The binder covers a surface made mostly of β-strands on aspartate 1-decarboxylase 2 from Phyllobacteriaceae. The strands offer a mix of hydrophobic, polar and charged side chains, and the site also takes in a few loop residues and an acidic stretch of helix.

Target sequence: MRKIVAGKLHGIHVTEANLDYHGSITLDPDHCEEAGILPMEFVEIWNKNSGARISTYVILGERGSRCCILNGAAARTCQPGDQIIVCNSIYLDEAHITSLKPRIVTFDQDNNILDRLSYSVDLDPDGRYCFSILDEADEALAIPALVSGA

Starting binder, a nanobody (VHH): EVQLLESGGGEVQPGGSLRLSCAASGFALRIFTMSWYRQAPGKQREWVSTIGRMGSTSYAESVKGRFTISRDNAKNTLYLQMSSLRAEDTAVYYCATDDLTGDDESGGDGMDYWGQGTLVTVKP

In silico complex, binder last:
């Protein structure tokens, strides 16, 4: 079993930071559903502005609010307006890595969704791993593979 | 190697127009989120506009209705058409991109790669 990225809110903006709540991240259910992130699931949070990395669990905010609220100790590492990455994981047998298709959602400054994308890992004819990012139209947007399987 | 090169800056009268360009190399810009930022002297860099892969656009309130972000995928070039320019638009303008495969580290303001900037001066 390998720990594999399963879903990603890339560049979502922190809307509030509340030290007075228990440690968690509050997310809009619409955003969670788009990325396949479940309530009470632990996520990794990477702050693109400060470089901080934390882990906490998800609770749900108001649907359609576009909220991204860092609560408790997590609020010490993030400020309103910071861009963060929220990433969940799945434990997966490596034989299934080519079928996973992790979902990535990107955002504007108001946390409206810009793009709905997926990661794709495929095998080339030589049996080596290839990596790409796909959009909703199934158009392959080739990013040269940075990691190849031997 | 990812490189971003801005051009098209210069001096302009109030109410005038300019078109900024950002030539991208080392990647196809259509696959990344592309943004414009600006930095006035003595101020922090601020977001101006973003275009997503599917063409969705978003603008800072201060430029909405006056600036238009666009791209030409065949030329691998991002544009910012600026009109109705005001003195407060004077700044160095930067294009930036977010590498969706990147880590939590960035070159500031949540973006992975930055151009060197082009100066826009709106005369008083």
């Amino acid at each position: 079993m390998r720990k594999i990225v399963a879903g990603k809110l890339h560049g979502i903006h922190v809307t509030e930071a509340n030290l007075d709540y228990h440690g968690s991240i509050t997310l809009d259910p619409d955003h969670c559903e788009e990325a396949g992130i479940l309530p009470m699931e632990f996520v990794e949070i990477w702050n693109k502005n400060s470089g901080a990395r934390i882990s906490t669990y998800v609770i749900l905010g108001e649907r359609g609010s576009r909220c991204c609220i860092l609560n408790g100790a997590a609020a010490r590492t993030c400020q309103p307006g910071d861009q963060i990455i929220v990433c969940n994981s799945i434990y997966l047998d490596e034989a299934h890595i080519t079928s996973l298709k992790p979902r990535i959602v990107t955002f504007d400054q108001d946390n409206n969704i810009l793009d709905r994308l997926s990661y794709s890992v495929d095998l080339d004819p030589d049996g080596r791993y290839c990596f790409s990012i796909l959009d909703e139209a199934d158009e392959a947007l080739a990013i040269p593979a940075l990691v190849s399987g031997a | 190697e990812v490189q971003l090169l801005e051009s098209g800056g210069g001096e302009v009268q109030p109410g005038g127009s300019l078109r900024l360009s950002c030539a991208a190399s080392g990647f196809a810009l259509r696959i990344f989120t592309m943004s414009w930022y600006r930095q006035a002297p003595g101020k922090q860099r601020e977001w101006v506009s973003t275009i997503g892969r599917m063409g969705s656009t978003s603008y800072a309130e201060s430029v909405k209705g006056r600036f238009t972000i666009s791209r030409d995928n065949a030329k691998n070039t991002l544009y910012l058409q600026m009109s109705s320019l005001r003195a407060e638009d004077t700044a160095v303008y930067y294009c930036a991109t977010d590498d969706l495969t990147g880590d939590d580290e960035s070159g500031g303001d949540g973006m992975d790669y930055w151009g060197q900037g082009t100066l826009v001066t709106v005369k008083p």

Residues are numbered sequentially along each chain, not by an antibody scheme. At the start, the binder's CDR2 loop lies against target Asp108, Asp115, Leu117 and Asp135, while CDR3 reaches from target Phe131 and Ile133 across His10 to Lys48. Every structure and binding effect here is a computer prediction, not a measurement.

## Design 1: T101R, E105S

In the starting binder, Thr101 rests against target Phe131 and Ile133, and Glu105 has no lasting contact. With T101R and E105S, predicted affinity rises, and this design becomes the running best.

Arg101 keeps both hydrophobic partners, Ser105 meets target Lys48, and binder Asp103 settles against target Trp46, although a backbone hydrogen bond from binder Leu100 to target Lys8 is lost. The added packing may explain the gain, but neither replacement can be credited alone.

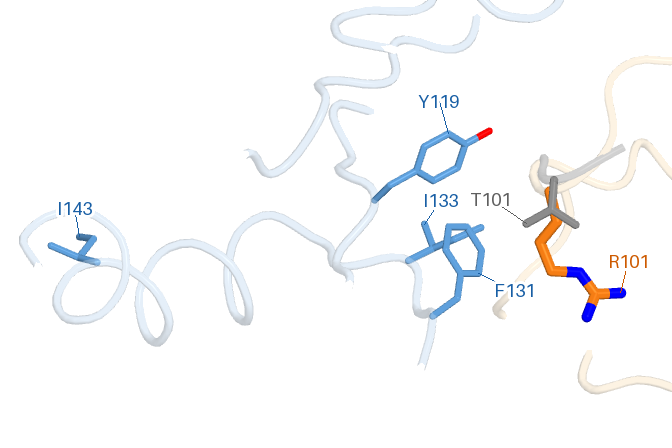
T101R is shown with the old side chain in gray, the new one in orange, and target residues including Tyr119, Phe131 and Ile133 in blue. Each close-up shows one of several predicted models, with close polar atoms joined by dashes; the description keeps to bonds found in a majority of the models.

## Design 2: G55R, L100M, D104S

L100M replaces a leucine that touches target His10 and Thr106, while G55R and D104S change positions without steady partners. Predicted binding is weaker than for the running best.

Met100 keeps the leucine's contacts and adds target Leu117, and the other two positions remain unengaged. The contacts do not explain the decline.

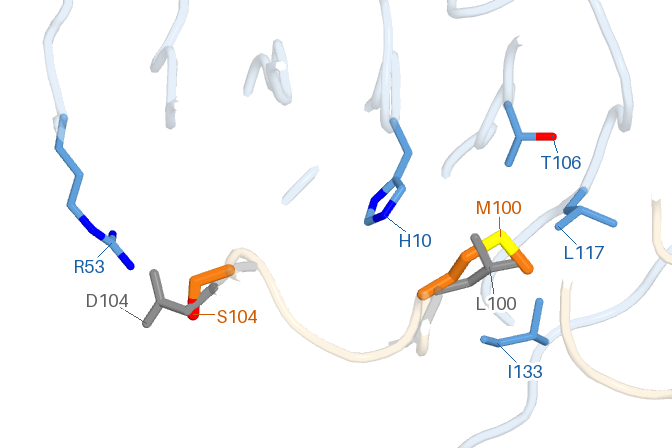
L100M and D104S are shown with target His10, Arg53, Thr106 and Leu117.

## Design 3: M54Y, D98K, L100R

Binder Met54 lies against target Asp115 and Asp135, and binder Asp98 hydrogen-bonds to target His10 and forms a salt bridge with target Lys48. Combining M54Y and D98K with L100R, also beside His10, is predicted to be very harmful.

The complex cannot be modelled with confidence. Reversing a charge next to a lysine is a plausible cause, though the other replacements may contribute.

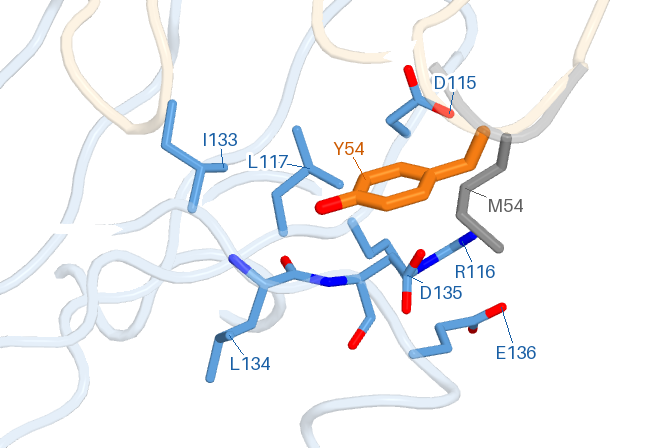
M54Y is laid onto the earlier design's pose, near target Asp115, Asp135 and Glu136.

## Design 4: G102S, D104T

Binder Gly102 makes a backbone hydrogen bond to target Lys8, whereas binder Asp104 has no regular partner. G102S and D104T together are predicted to be harmless but bring no clear gain, so design 1 remains the running best.

Both new side chains only graze the target. Binder Leu100 now bonds to Lys8, and binder Arg53 gains a salt bridge to target Asp135, but binder Arg101 leaves target Ile133. Such gains and losses may roughly cancel.

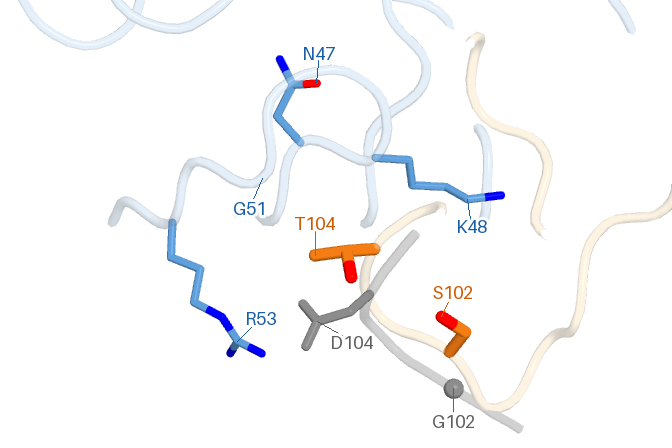
G102S and D104T appear with target Asn47, Lys48, Gly51 and Arg53.

## Design 5: R53K, L100N, G110Y

Binder Arg53 touches target Leu117 and hydrogen-bonds to the backbone of target Ile133. Binder Leu100 sits against target His10 and Thr106, and binder Gly110 bonds through its backbone to target Lys48. After R53K, L100N and G110Y, predicted affinity falls steeply.

No reliable pose emerges. Any of the three could be responsible: lysine offers fewer hydrogen bonds than arginine, asparagine makes a packing position polar, and tyrosine restricts a flexible backbone.

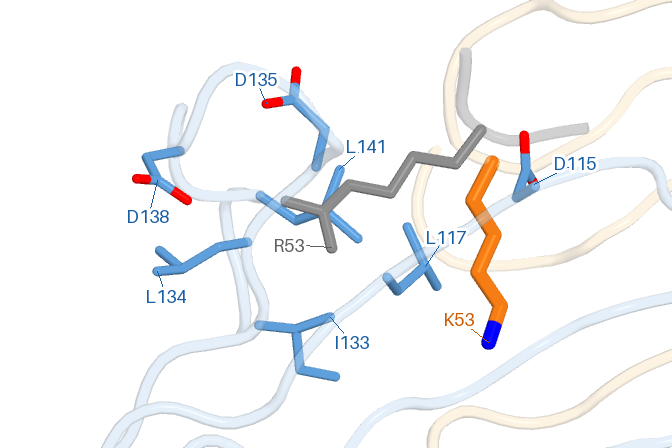
R53K is shown among target Asp115, Leu117, Ile133 and Asp135.

## Design 6: M54Y, S56V, D103W

M54Y changes the methionine beside target Asp115 and Asp135, and S56V a serine hydrogen-bonded to the backbone of target Leu114. D103W replaces an aspartate that touches target Trp46 and pairs with target Arg53. This design is expected to be a much weaker binder.

Its placement on the target is uncertain. Losing both a hydroxyl and a salt bridge may be costly, as may fitting in two aromatic side chains.

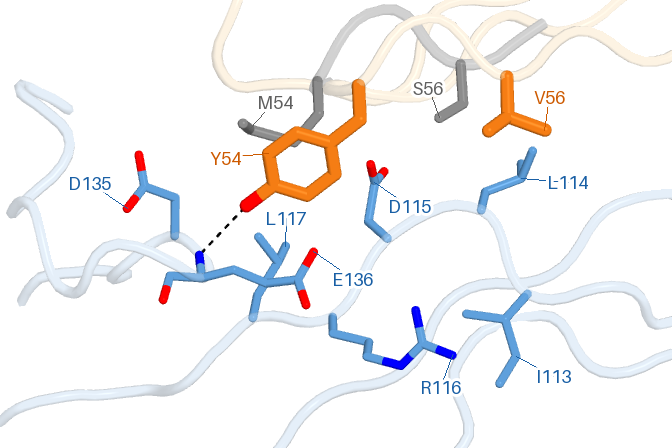
M54Y and S56V are drawn with target Leu114, Asp115 and Asp135.

## Design 7: M54R, G102S

M54R alters the same methionine, and G102S the glycine bonded to target Lys8. Predicted affinity falls, leaving design 1 as the running best.

There is no dependable pose to inspect. Because G102S is tolerated alongside D104T in design 4, suspicion leans toward M54R, despite the acidic target residues around it.

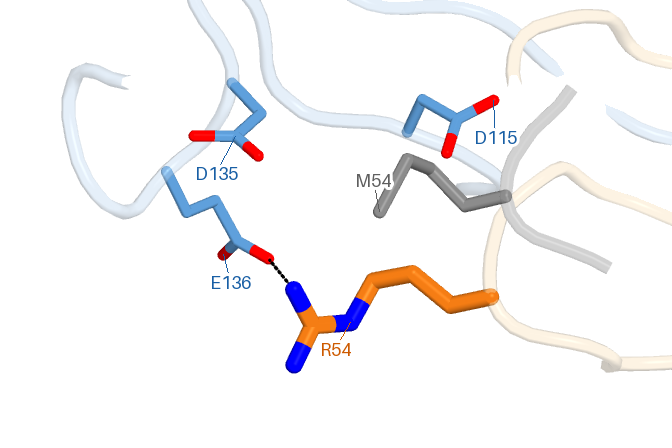
M54R is shown beside target Asp115, Asp135 and Glu136.

## Design 8: I31K, S56R, R101L

Binder Ile31, in CDR1, has no steady contact, Ser56 bonds to target Leu114, and Arg101 lies on target Phe131 and Ile133. With I31K, S56R and R101L, predicted binding is stronger, and all three pass into the new running best.

Lys31 forms a salt bridge with target Asp138, and binder Arg53 gains one with target Asp135. Leu101 adds target Tyr119 to its partners, while binder Leu100 trades target His10 and Thr106 for Leu117. Arg56 stays against Leu114, though near the like charge of target Arg116. Charge pairing at the acidic helix and a nonpolar residue on the aromatic patch are likely contributors.

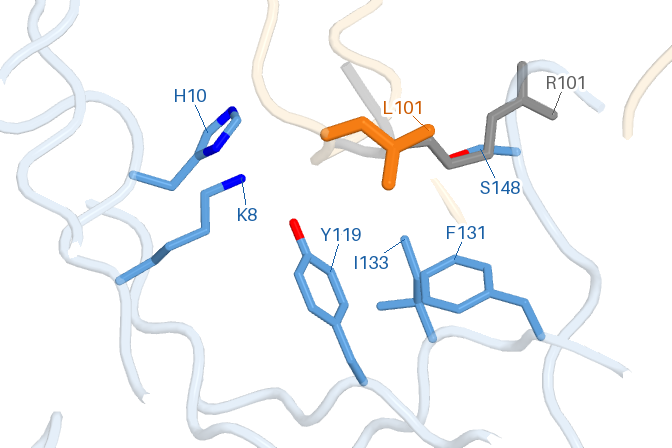
R101L is shown with target Tyr119, Phe131 and Ile133.

## Design 9: R56W, L101Y

R56W replaces the arginine against target Leu114, and L101Y the leucine against target Tyr119, Phe131 and Ile133. Relative to design 8, predicted binding is far weaker.

No convincing complex is obtained. One or both larger side chains may crowd the interface, but this design cannot distinguish them.

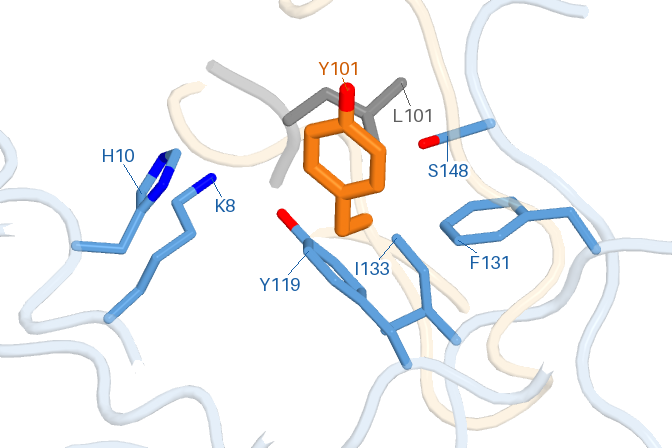
L101Y is laid onto the earlier design's pose, beside target Tyr119, Phe131 and Ile133.

## Design 10: F32R, M54R, D104T

Binder Phe32 has no stable partner, Met54 rests on target Asp115 and Asp135, and Asp104 only brushes target Lys48. The combination of F32R, M54R and D104T is predicted to be harmful.

Arg54 keeps a backbone hydrogen bond to Asp115 and gains a salt bridge to target Glu136, but loses the methionine's packing. The other new residues make no lasting contact. Together with design 7, this suggests that packing matters more than charge at binder position 54.

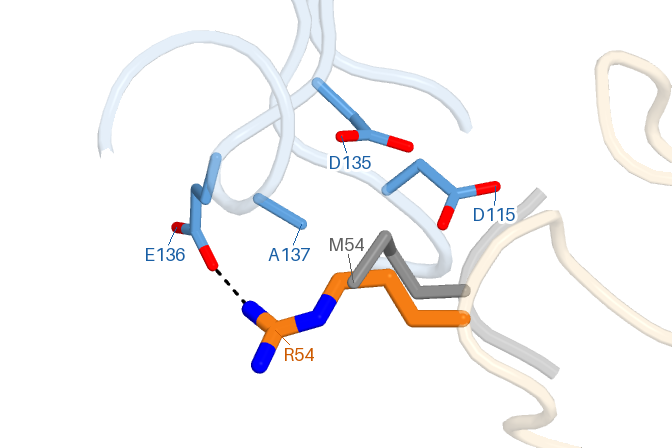
M54R appears with target Asp115, Asp135, Glu136 and Ala137.

## Design 11: M54R, R56T

Here M54R, beside target Asp115 and Asp135, is paired with R56T, beside target Leu114. Predicted affinity falls sharply.

The pose is too uncertain to give contacts. Shortening residue 56 may compound a loss of methionine packing, leaving CDR2 poorly supported.

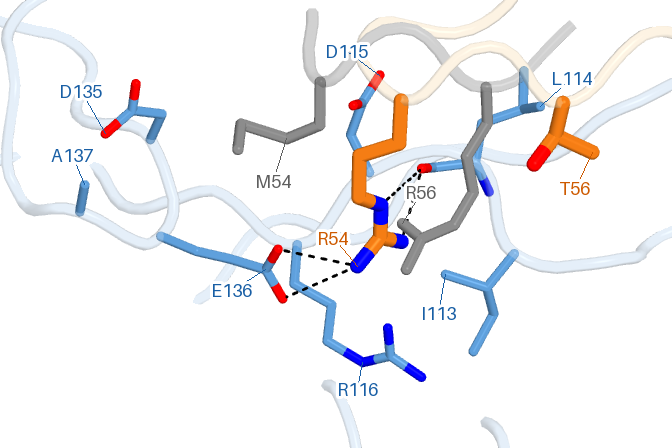
M54R and R56T are shown with target Leu114, Asp115, Arg116 and Asp135.

## Design 12: F32R, R56E, D98N

F32R changes an unengaged position, R56E the residue on target Leu114, and D98N the aspartate that links to target His10 and Lys48. The result is expected to be a far weaker binder.

It cannot be placed reliably. Asparagine can hydrogen-bond but cannot form the salt bridge, so the loss of negative charge at binder position 98 is a suspect, as in design 3.

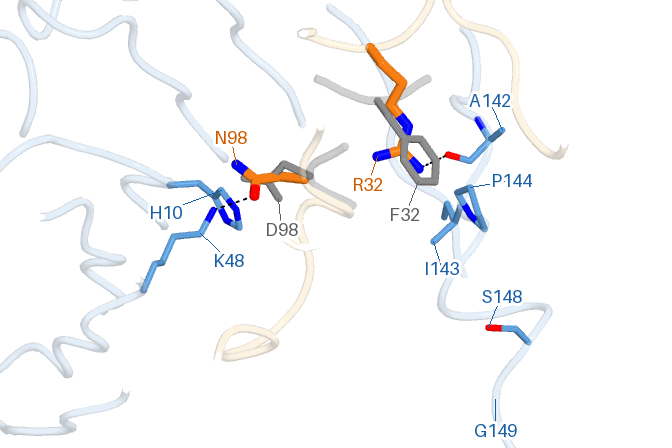
D98N and F32R are drawn with target His10, Lys48, Ile143 and Pro144.

## Design 13: R53T, D99Q, D109S

In the running best, binder Arg53 bonds to the backbone of target Ile133 and pairs with target Asp135 and Asp138. Binder Asp99 grazes Ile133, and binder Asp109 makes a backbone hydrogen bond to target Gln83. R53T, D99Q and D109S make predicted binding much weaker.

The binder shifts. Thr53 engages only target Asp115, while Ser109 keeps its backbone bond and Gln99 skims target His10. The likeliest cause is the loss of the arginine's network, which a short, neutral side chain cannot reproduce.

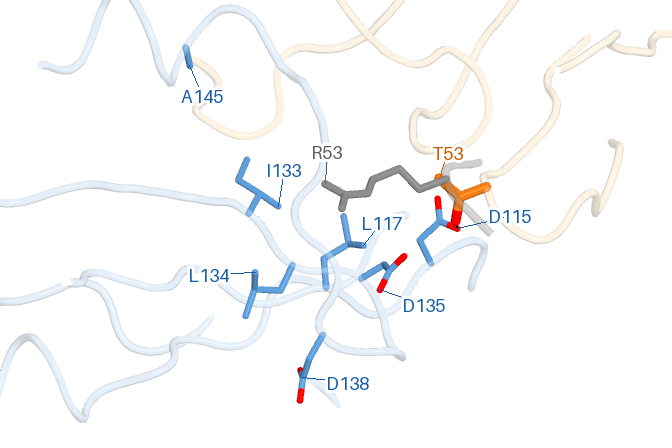
R53T is shown with target Asp115, Ile133, Asp135 and Asp138.

## Design 14: D99S, D104W

D99S and D104W replace aspartates in only glancing contact with target Ile133 and Lys48, respectively. The pair is predicted to be strongly harmful.

Trp104 lies against target Trp46, but the pose moves, and binder Asp109 and Gly110 lose their backbone bonds to target Gln83 and Lys48. The new aromatic contact may come at the price of displacing this part of CDR3.

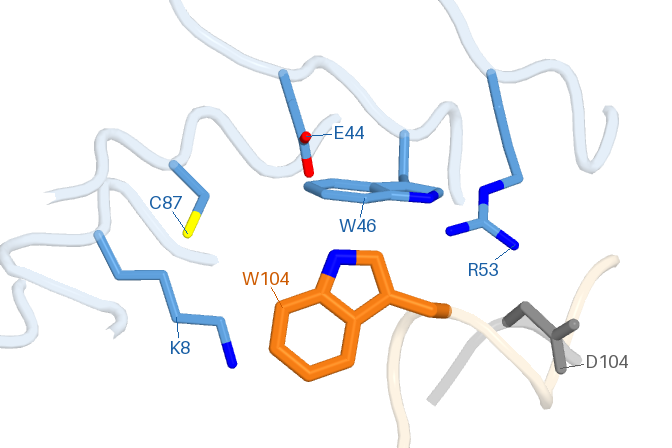
D104W is shown near target Lys8, Trp46 and Arg53, with the old binder laid onto the new pose.

## Design 15: R53K, G110D

R53K changes the arginine paired with target Asp135 and Asp138, and G110D the glycine bonded to target Lys48. Predicted affinity falls far below that of design 8.

No trustworthy pose results. Lysine may fail to replace arginine's hydrogen bonds, or position 110 may need glycine's flexibility. Design 5 also changes both positions, so the two explanations remain entangled.

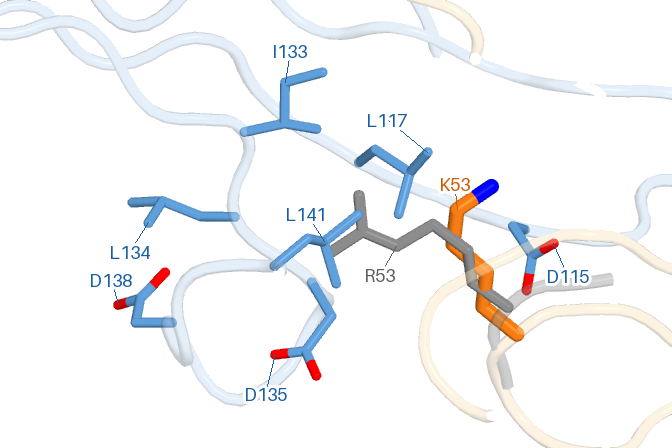
R53K appears beside target Ile133, Asp135 and Asp138.

## Design 16: T50V, L101Y

Binder Thr50 scarcely reaches target Leu114, and binder Leu101 sits on target Tyr119, Phe131 and Ile133. With T50V and L101Y, the design is expected to be a stronger binder and becomes the running best.

Val50, with a methyl in place of threonine's hydroxyl, now packs against Leu114, and Tyr101 keeps all three partners. Binder Gly102 gains a backbone bond to target Lys8 as binder Asp109 loses its bond to target Gln83. Better hydrophobic packing is a plausible reason. Since tyrosine fits here, R56W becomes the likelier problem in design 9.

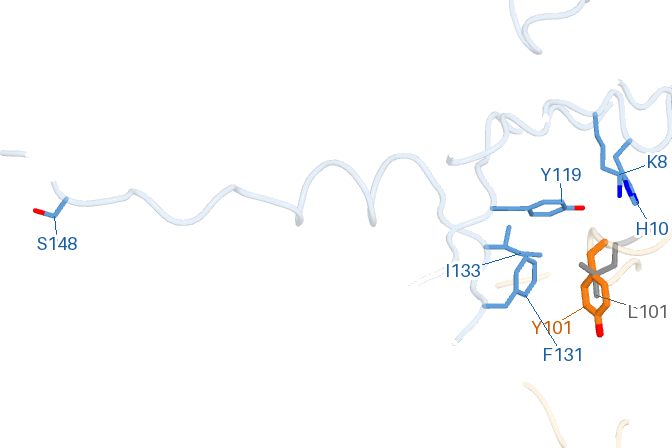
L101Y is shown with target Lys8, Tyr119, Phe131 and Ile133.

## The resulting binder and its target

Design 16 is the best overall, with far stronger predicted binding than the start, although its modelled interface is only moderately confident. It carries I31K, T50V, S56R, T101Y and E105S.

Final sequence: EVQLLESGGGEVQPGGSLRLSCAASGFALRKFTMSWYRQAPGKQREWVSVIGRMGRTSYAESVKGRFTISRDNAKNTLYLQMSSLRAEDTAVYYCATDDLYGDDSSGGDGMDYWGQGTLVTVKP

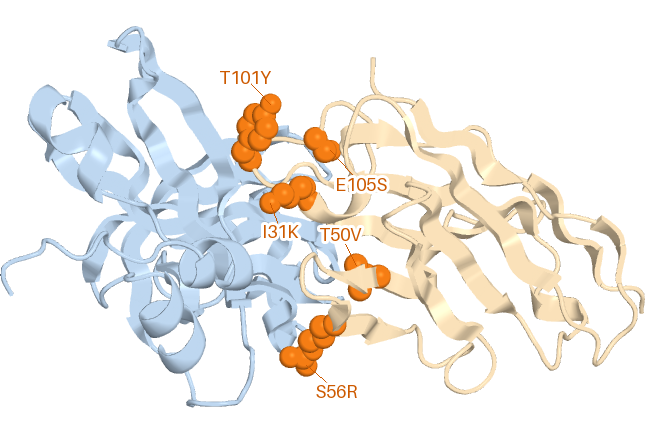
The whole final complex is shown with the target in pale blue, the binder in pale orange, and side chains that differ from the start as orange spheres.

Because the replacements come in groups, preferences at single positions are inferences. The predictions favor complementary charges: binder Arg53 toward target Asp135 and Asp138, binder Lys31 toward Asp138, binder Asp98 toward target Lys48, and binder Asp103 toward target Arg53. They also favor hydrophobic packing along the strands, with binder Val50 on target Leu114, binder Leu100 on target Leu117, and tyrosine or leucine at binder position 101 on target Tyr119, Phe131 and Ile133. Methionine suits binder position 54, and arginine or serine, each able to hydrogen-bond to the target backbone, suits position 56.

The predictions disfavor designs that replace binder Arg53, remove the negative charge at 98, put arginine or tyrosine at 54, introduce tryptophan at 56, 103 or 104, or give up Gly110.